The target is an acyl carrier protein from Clostridia: MKEKILQICKNIDDTIDYSVDGLVDNGLLDSVTLIEIVSGLEDTLKISIPYEEISPENFNSIDAMIKMVTRYV

The starting antibody Fv, with VH and VL each numbered sequentially, is: VH: EVQLVESGGGLVQPGGSLRLSCAASGLTFSKYASRWVRQAPGKGLEWVSLIRRKGTTYYADSVKGRFIISRHNSKNILYLQMNSLRAEDTAVYFCARILPGGNLDVWGQGTAVTVSA VL: DIQLTQSPSFLSASVGDRVTITCRASQGVYFFLAWYQQKPGRAPKLLIYAVSNLQSGVPSRFSGSGSGTVFTLTISSLQPEDFATYYCQQDISYEATFGQGTKLEIK

Co-folded model of the target and the binder:
């Protein structure tokens, strides 16, 4: 799961260090990148992410994304 | 401690050009997305341009093809080259940094541009 | 293109009043919704980011709420320094649209 999500993120923007915390809070993920990652997660994992799950808490790290996504797989 | 200062505004005739500059202290433009936003006299805020952290640029339809946002990383300056200026481009122009949630958390004081015959 | 409509466009209130300004988006903007204060002749100042987060240095009488397409800015007890124009702003894409503004006047 982690490696799959990391690859989805890197396919969208490979210049970001995804190993850090605060991806949203520190401005590394802008709105365009974040929405593209959501679409990539939904398309690749064949899931539908609820609107309310799109939050800084769930996208501030790869581990947060994993925790969120596993609720829907 | 973070500060943005715009310069380069002035009076120009229709069809003319101006280059706006935004100097930063306490932040590095190459680490963040940044915008130009304008405000016509007595009007609301209107976005003009975006430069994303990795350098991709975007423009409002009203300025597309006439304005160019850029940055000089070693000088730490954001630019807006404005060409083929029109009366409707008359506004105060602000530069601003983008942080979490697309927020414009640091703004300059603005520089006034007047386009008039 | 996403339109933001603020209501009211003008508001007259007294010091100590509770004031609420509404921002309606033409489509969902997730958490990419911010509120700004602008005084005449000054740059806008960020008040609230990500719908409900108070920017550092902003008095706690300011608060934001909402979800989906409807968002509110609340001033719990209006102070003389709060007369200004207030804008909501979304940034879900490359385009950042602002509401038309709400001018808050002291009665």
């Amino acid at each position: 799961m982690k490696e799959k999500i990391l690859q989805i993120c890197k396919n969208i923007d490979d210049t970001i260090d995804y190993s850090v915390d605060g991806l949203v809070d520190n401005g590394l993920l802008d709105s365009v990148t974040l929405i593209e990652i959501v679409s990539g997660l939904e398309d690749t994992l064949k899931i539908s992410i609820p609107y309310e799950e799109i939050s800084p808490e769930n996208f501030n790290s790869i581990d947060a994304m994993i925790k969120m996504v596993t609720r829907y797989v | 401690e973070v500060q943005l200062v715009e310069s380069g505004g002035g009076l120009v005739q229709p069809g003319g050009s101006l280059r706006l500059s935004c100097a930063a202290s306490g932040l590095t433009f190459s680490k963040y997305a940044s915008r130009w936003v304008r405000q016509a006299p007595g009007k609301g805020l209107e976005w003009v341009s975006l430069i994303r952290r990795k350098g991709t640029t975007y423009y409002a339809d009203s300025v597309k093809g006439r304005f160019i946002i850029s940055r000089h990383n070693s000088k730490n300056i954001l630019y807006l080259q404005m060409n083929s200026l029109r009366a409707e481009d008359t506004a105060v122009y602000f530069c601003a940094r983008i942080l979490p949630g697309g927020n414009l958390d640091v703004w300059g004081q603005g520089t006034a541009v007047t386009v008039s015959a | 293109d996403i339109q933001l409509t603020q209501s009211p466009s003008f508001l007259s209130a007294s010091v100590g009043d509770r004031v609420t300004i509404t921002c309606r988006a033409s489509q969902g903007v997730y958490f990419f919704l911010a509120w700004y204060q602008q005084k005449p002749g000054r740059a806008p100042k960020l008040l609230i980011y990500a719908v409900s987060n108070l920017q550092s240095g902003v008095p706690s009488r300011f608060s934001g709420s909402g979800s989906g397409t409807v968002f509110t800015l609340t001033i719990s007890s209006l102070q003389p320094e709060d007369f200004a124009t207030y804008y909501c702003q979304q940034d879900i894409s490359y385009e950042a649209t602002f509401g038309q503004g709400t001018k808050l006047e002291i009665k």

The structures here are models, so read every effect on binding as a prediction rather than a measurement.

## VH P100G

Is the VH P100G mutant predicted to bind the target more strongly? Yes, much more strongly, and it becomes the current lead.

In CDR-H3, proline rests against target D25. Glycine instead forms a backbone-to-backbone hydrogen bond with target V24, and VL I92 also comes into contact with target I35. Proline's ring restricts the main chain and leaves it no amide hydrogen to donate. Glycine is small and flexible, which probably lets the loop settle close enough to bond.

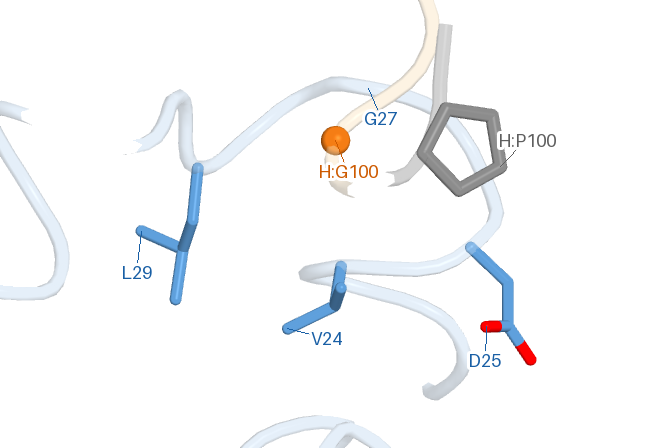
VH P100G near target V24, D25, G27 and L29, with the old side chain in gray, the new one in orange and target residues in blue. Dashes in these pictures mark polar contacts in a single prediction; the text counts only contacts that most of the models share.

## VL Y94F

Does VL Y94F weaken predicted binding? No, binding looks unaffected, and the swap is not kept.

Either ring at this CDR-L3 position lies against target V32. A valine side chain offers only a nonpolar surface, so the tyrosine hydroxyl seems to add little. The contact between VL I92 and target I35 disappears at no evident cost.

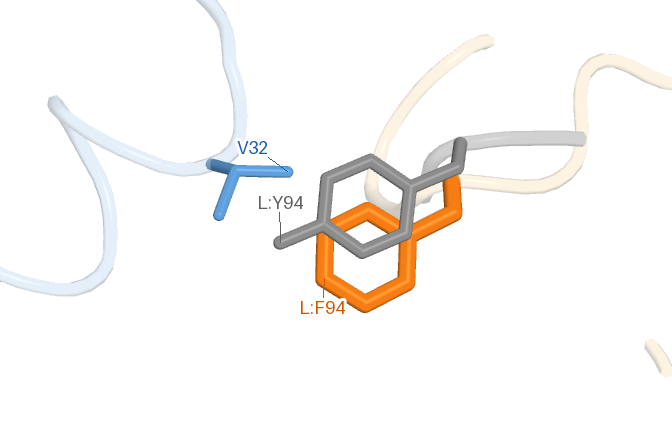
VL Y94F beside target V32.

## VL F32I and A50V

What do VL F32I and A50V together do to predicted target engagement? They probably weaken it greatly, so the current lead stands.

In CDR-L1, F32 contacts target S31, and isoleucine keeps that contact while also reaching target I35. In CDR-L2, A50 only grazes target P56, whereas valine sits against it. VH L99 also meets target G27. These added contacts do not explain the loss. Both new side chains branch close to the backbone and may fit awkwardly, but neither can be blamed individually.

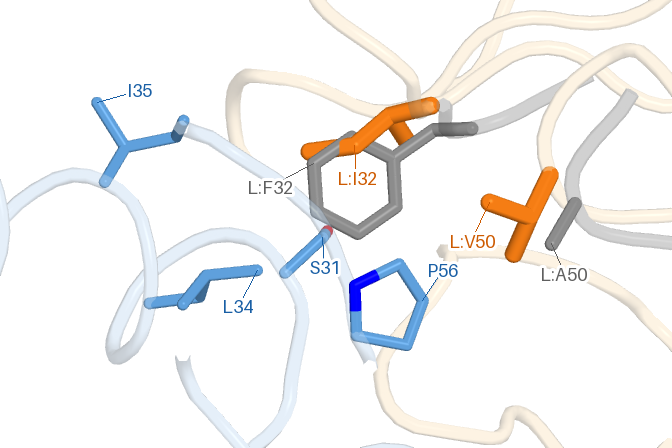
VL F32I and A50V with target S31, L34, I35 and P56.

## VH R52K

Does VH R52K sacrifice binding strength in the model? Yes, strength is sacrificed, and arginine stays.

R52, in CDR-H2, forms a salt bridge with target D30, leans on target V32 and hydrogen-bonds to target T33. Lysine keeps only the salt bridge. Positive charge alone thus appears insufficient: arginine's broad guanidinium group can serve neighboring residues at once, which lysine's compact tip does less readily.

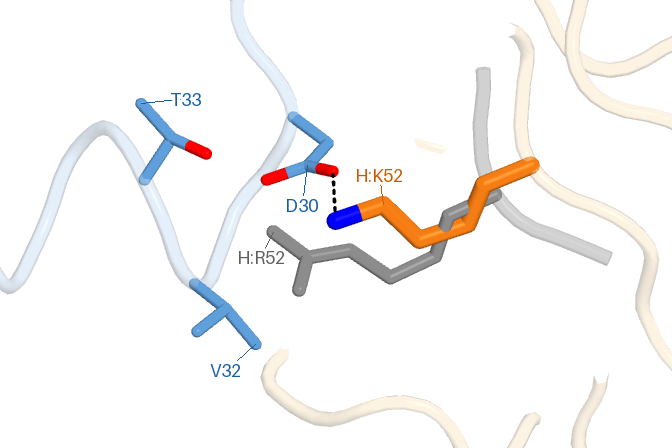
VH R52K facing target D30, V32 and T33.

## VL N53R and D91G

Should I expect VL N53R with D91G to leave binding intact, or change it? Expect a change for the better, and this mutant becomes the current lead.

N53, in CDR-L2, has no lasting contact with the target. Arginine reaches across to form salt bridges with target D25 and E57 and to lie against target P56. In CDR-L3, position 91 hydrogen-bonds to target S31 through its backbone, whether it is aspartate or glycine. Nearby, VL F32 replaces VL I92 as a partner of target I35.

One swap adds a positive charge and the other removes a negative one, and both could suit this acidic target. This mutant alone cannot tell us which matters.

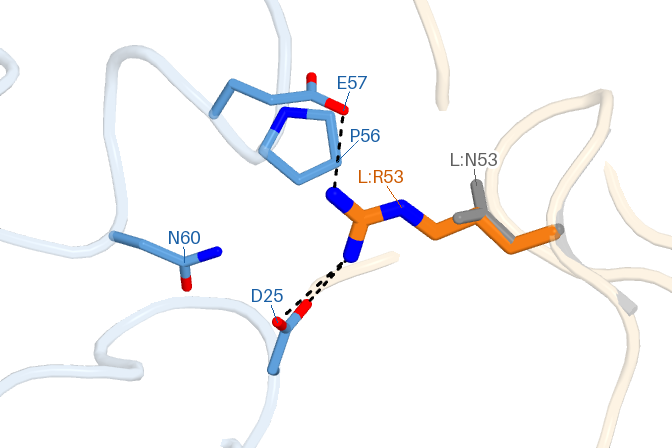
VL N53R with target D25, P56, E57 and N60.

## VL R53Q

Is VL R53Q likely to hurt the modeled interaction? No, it probably stays about the same, and the current lead retains arginine.

Glutamine gives up the salt bridges to target D25 and E57 and the contact with target P56, with nothing persistent in their place. Salt bridges exposed to water often contribute little, which may be the case here. The result hints that VL D91G supplied more of the earlier gain, although that swap is never tested alone.

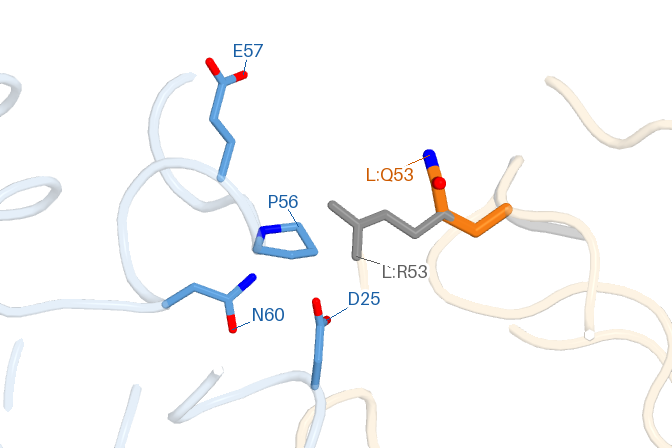
VL R53Q with target D25, P56, E57 and N60.

## VH L99Q

Is the VH L99Q mutant predicted to bind more strongly? No, it appears to bind more weakly and is set aside.

This CDR-H3 leucine only brushes the target stretch from V24 to G27. Glutamine hydrogen-bonds to the backbone of target D25 and G27 and contacts target N26, while VH R53 picks up target I16. The contacts do not account for the decline. Leucine may help shape the loop, or the new bonds may fail to repay the cost of taking an amide out of water.

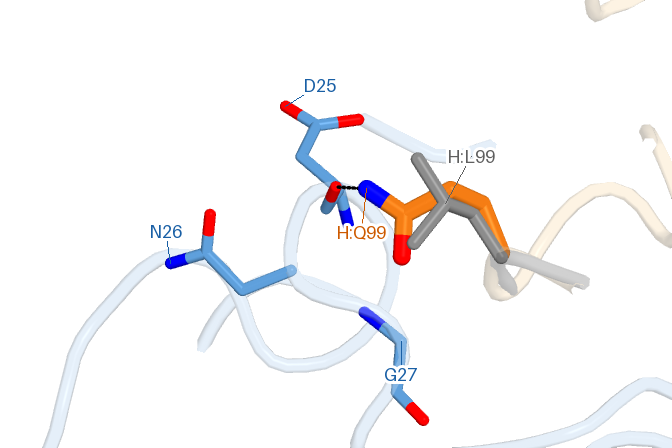
VH L99Q next to target D25, N26 and G27.

## VL V29Y

Does VL V29Y weaken predicted binding? Yes, severely, so valine stays.

The backbone of V29, in CDR-L1, hydrogen-bonds to target Y51. With tyrosine here, that bond gives way to a glancing contact, and the neighbors shift too. VL Y30 loses its own backbone bond to target Y51, and VL F31 lets go of target V24 and S55. VL F32 gains target V24 and I54, and VH G100 gains a backbone bond with target S31, but these evidently do not compensate. The bulky ring probably disturbs how the whole loop meets the target.

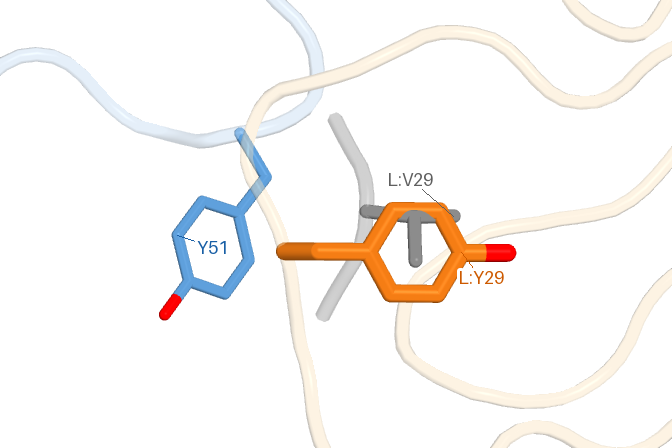
VL V29Y near target Y51, with the old binder laid onto the new pose.

## VL F31N and R53K

What is the predicted consequence of VL F31N with R53K? Probably far weaker engagement, and neither swap is kept.

F31, in CDR-L1, nestles among target V24, L34, I54, S55 and P56, a mostly nonpolar patch well suited to an aromatic ring. Asparagine trades this for hydrogen bonds to the backbone of target E52 and I54. Lysine at VL 53 keeps the salt bridge to target E57 but loses target D25 and P56. Framework residue VL G68 loses its bond to target Y51, while VH G100 gains one to target S31 and VL F32 meets target I54.

Since glutamine is tolerated at VL 53, losing the ring is the likelier cause, though the swaps are not separated.

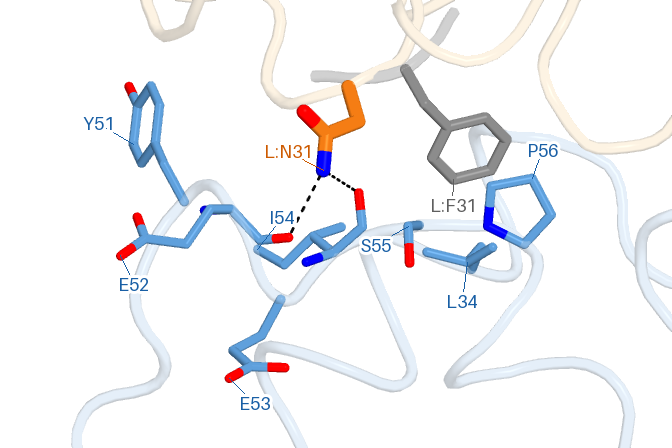
VL F31N among target L34 and Y51 through P56.

## VH L99V and VL Y94F

Does pairing VH L99V with VL Y94F sacrifice predicted strength? Yes, a great deal of it, and the current lead is unchanged.

Valine sits against target N26 and G27, which leucine only skims. Phenylalanine likewise firms up what is, in this lead, a faint contact with target V32. Closer contact again fails to explain the result. VL Y94F alone is neutral in an earlier lead, so suspicion falls on VH L99V. As glutamine also fares poorly there, leucine's particular shape may be what CDR-H3 needs.

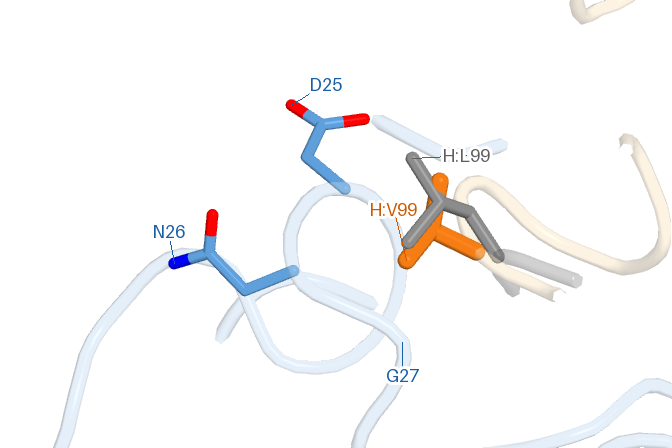
VH L99V next to target D25, N26 and G27.

## VL S93T

Should I expect VL S93T to leave binding intact, or change it? Expect it to stay intact, and with no gain the swap is dropped.

This CDR-L3 serine lies just within reach of target S31 and V32, and threonine only skims target S31. Neither engages firmly, so an extra methyl group seems to matter little.

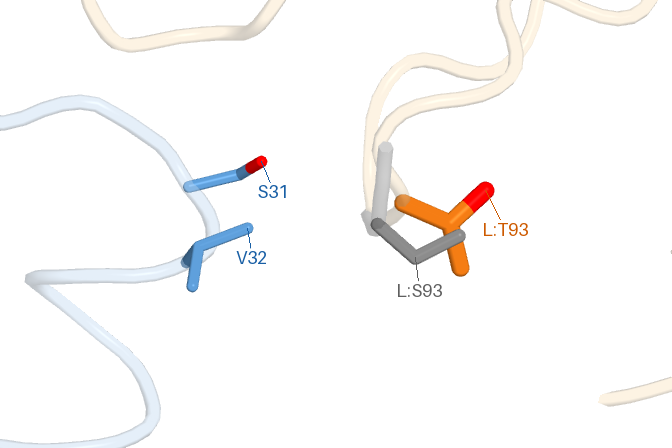
VL S93T near target S31 and V32.

## VH R53W

Is VH R53W likely to hurt the modeled interaction? Yes, it likely hurts badly, and arginine remains.

In CDR-H2, R53 forms a salt bridge with target D13 and a hydrogen bond with target T15. Tryptophan makes neither and merely grazes target D13, T15 and I16. A large neutral ring appears to be a poor partner for this polar, acidic part of the target loop. Unlike the arginine at VL 53, this one seems important.

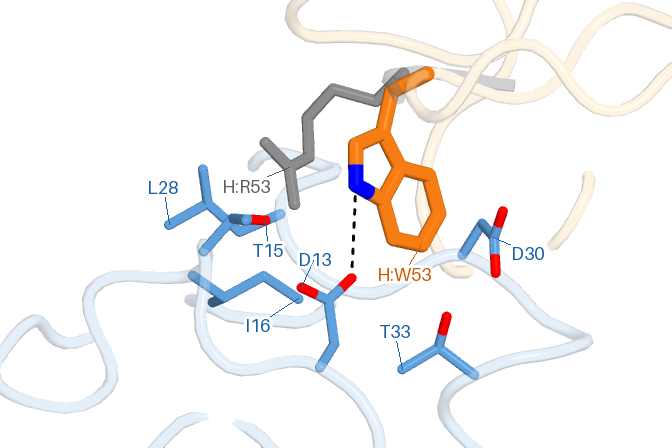
VH R53W with target D13, T15, I16, L28, D30 and T33.

## VL I92L

Is the VL I92L mutant predicted to bind more strongly? Yes, it appears to, and it becomes the current lead.

Both residues at this CDR-L3 position hydrogen-bond to target S31 through the backbone. Leucine also settles against target I35, which VL F32 releases. The two side chains are the same size, but leucine branches farther from the backbone, which probably places its nonpolar end better against the target helix.

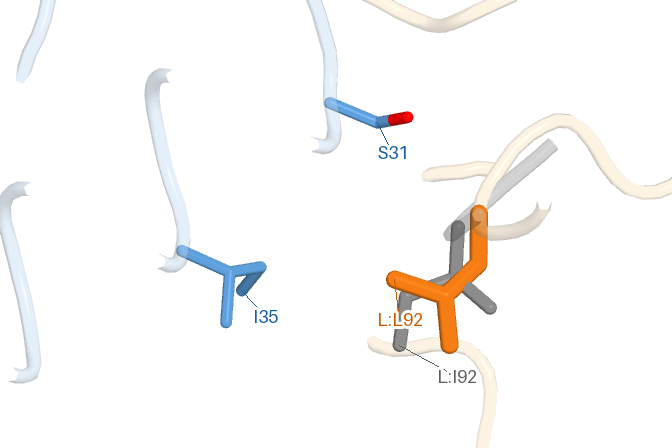
VL I92L against target S31 and I35.

## VH Y32D and VL L92V

Do VH Y32D and VL L92V together weaken predicted binding? Yes, sharply, and both are discarded.

VH Y32, in CDR-H1, lightly touches target N26, while aspartate finds no stable partner and adds negative charge against an acidic target. At VL 92, the shorter valine loses the backbone bond to target S31 and only brushes target S31, V32 and I35. Either swap could plausibly do harm, and their shares are unknown.

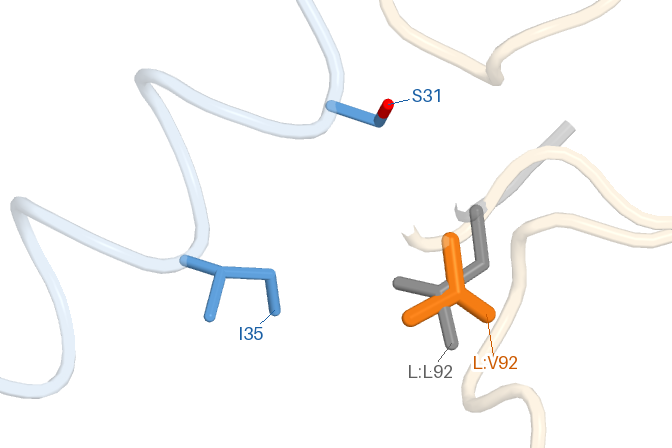
VL L92V near target S31 and I35.

## VH G100Y

What does VH G100Y do to predicted target engagement? It probably weakens it, so glycine stays.

Tyrosine gives up the backbone bond with target V24 and rests against target D25, much as proline does in the starting design. Tyrosine has an amide hydrogen, so having one is evidently not enough. Glycine's small size or flexibility is the likelier reason it suits this position.

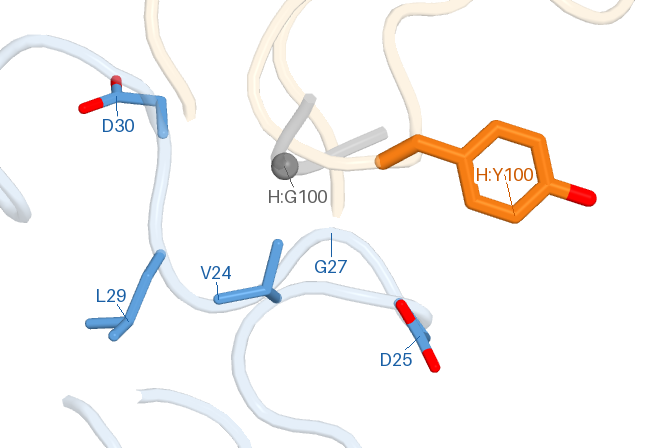
VH G100Y with target V24, D25, G27, L29 and D30.

## What the target wants

Which design comes out best? The lead carrying VH P100G and VL N53R, D91G and I92L, which has a confidently modeled interface and is predicted to bind far better than the start.

Its sequence is: VH: EVQLVESGGGLVQPGGSLRLSCAASGLTFSKYASRWVRQAPGKGLEWVSLIRRKGTTYYADSVKGRFIISRHNSKNILYLQMNSLRAEDTAVYFCARILGGGNLDVWGQGTAVTVSA VL: DIQLTQSPSFLSASVGDRVTITCRASQGVYFFLAWYQQKPGRAPKLLIYAVSRLQSGVPSRFSGSGSGTVFTLTISSLQPEDFATYYCQQGLSYEATFGQGTKLEIK

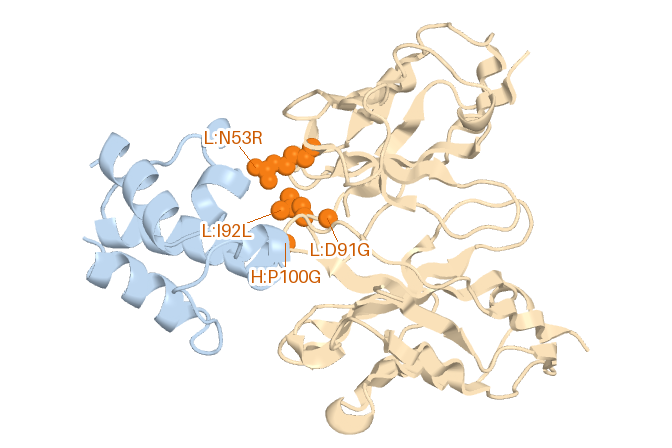
The final complex, with the target in pale blue, the binder in pale orange and the side chains that differ from the start as orange spheres.

What do the predictions favor? In CDR-H2, they favor arginine at VH 52 for target D30, V32 and T33, and at VH 53 for target D13 and T15. In CDR-H3, they favor leucine at VH 99 and glycine at VH 100, whose backbone meets target V24.

In CDR-L1, they favor a compact valine at VL 29 beside the aromatic Y30, F31 and F32. These rings cover the largely nonpolar surface around target V24, L34, I35, Y51 and I54, though their individual contributions are not isolated. In CDR-L3, the preference is for leucine at VL 92 against target I35 and probably glycine at VL 91, with both backbones bonding to target S31. VL 53, 93 and 94 tolerate at least modest changes.

What do they argue against? Avoid bulk at VL 29 or VH 100, replacing the CDR-H2 arginines, and probably a polar residue at VL 31. Added contacts are no guarantee either, since several mutants gain them and are still predicted to bind more weakly.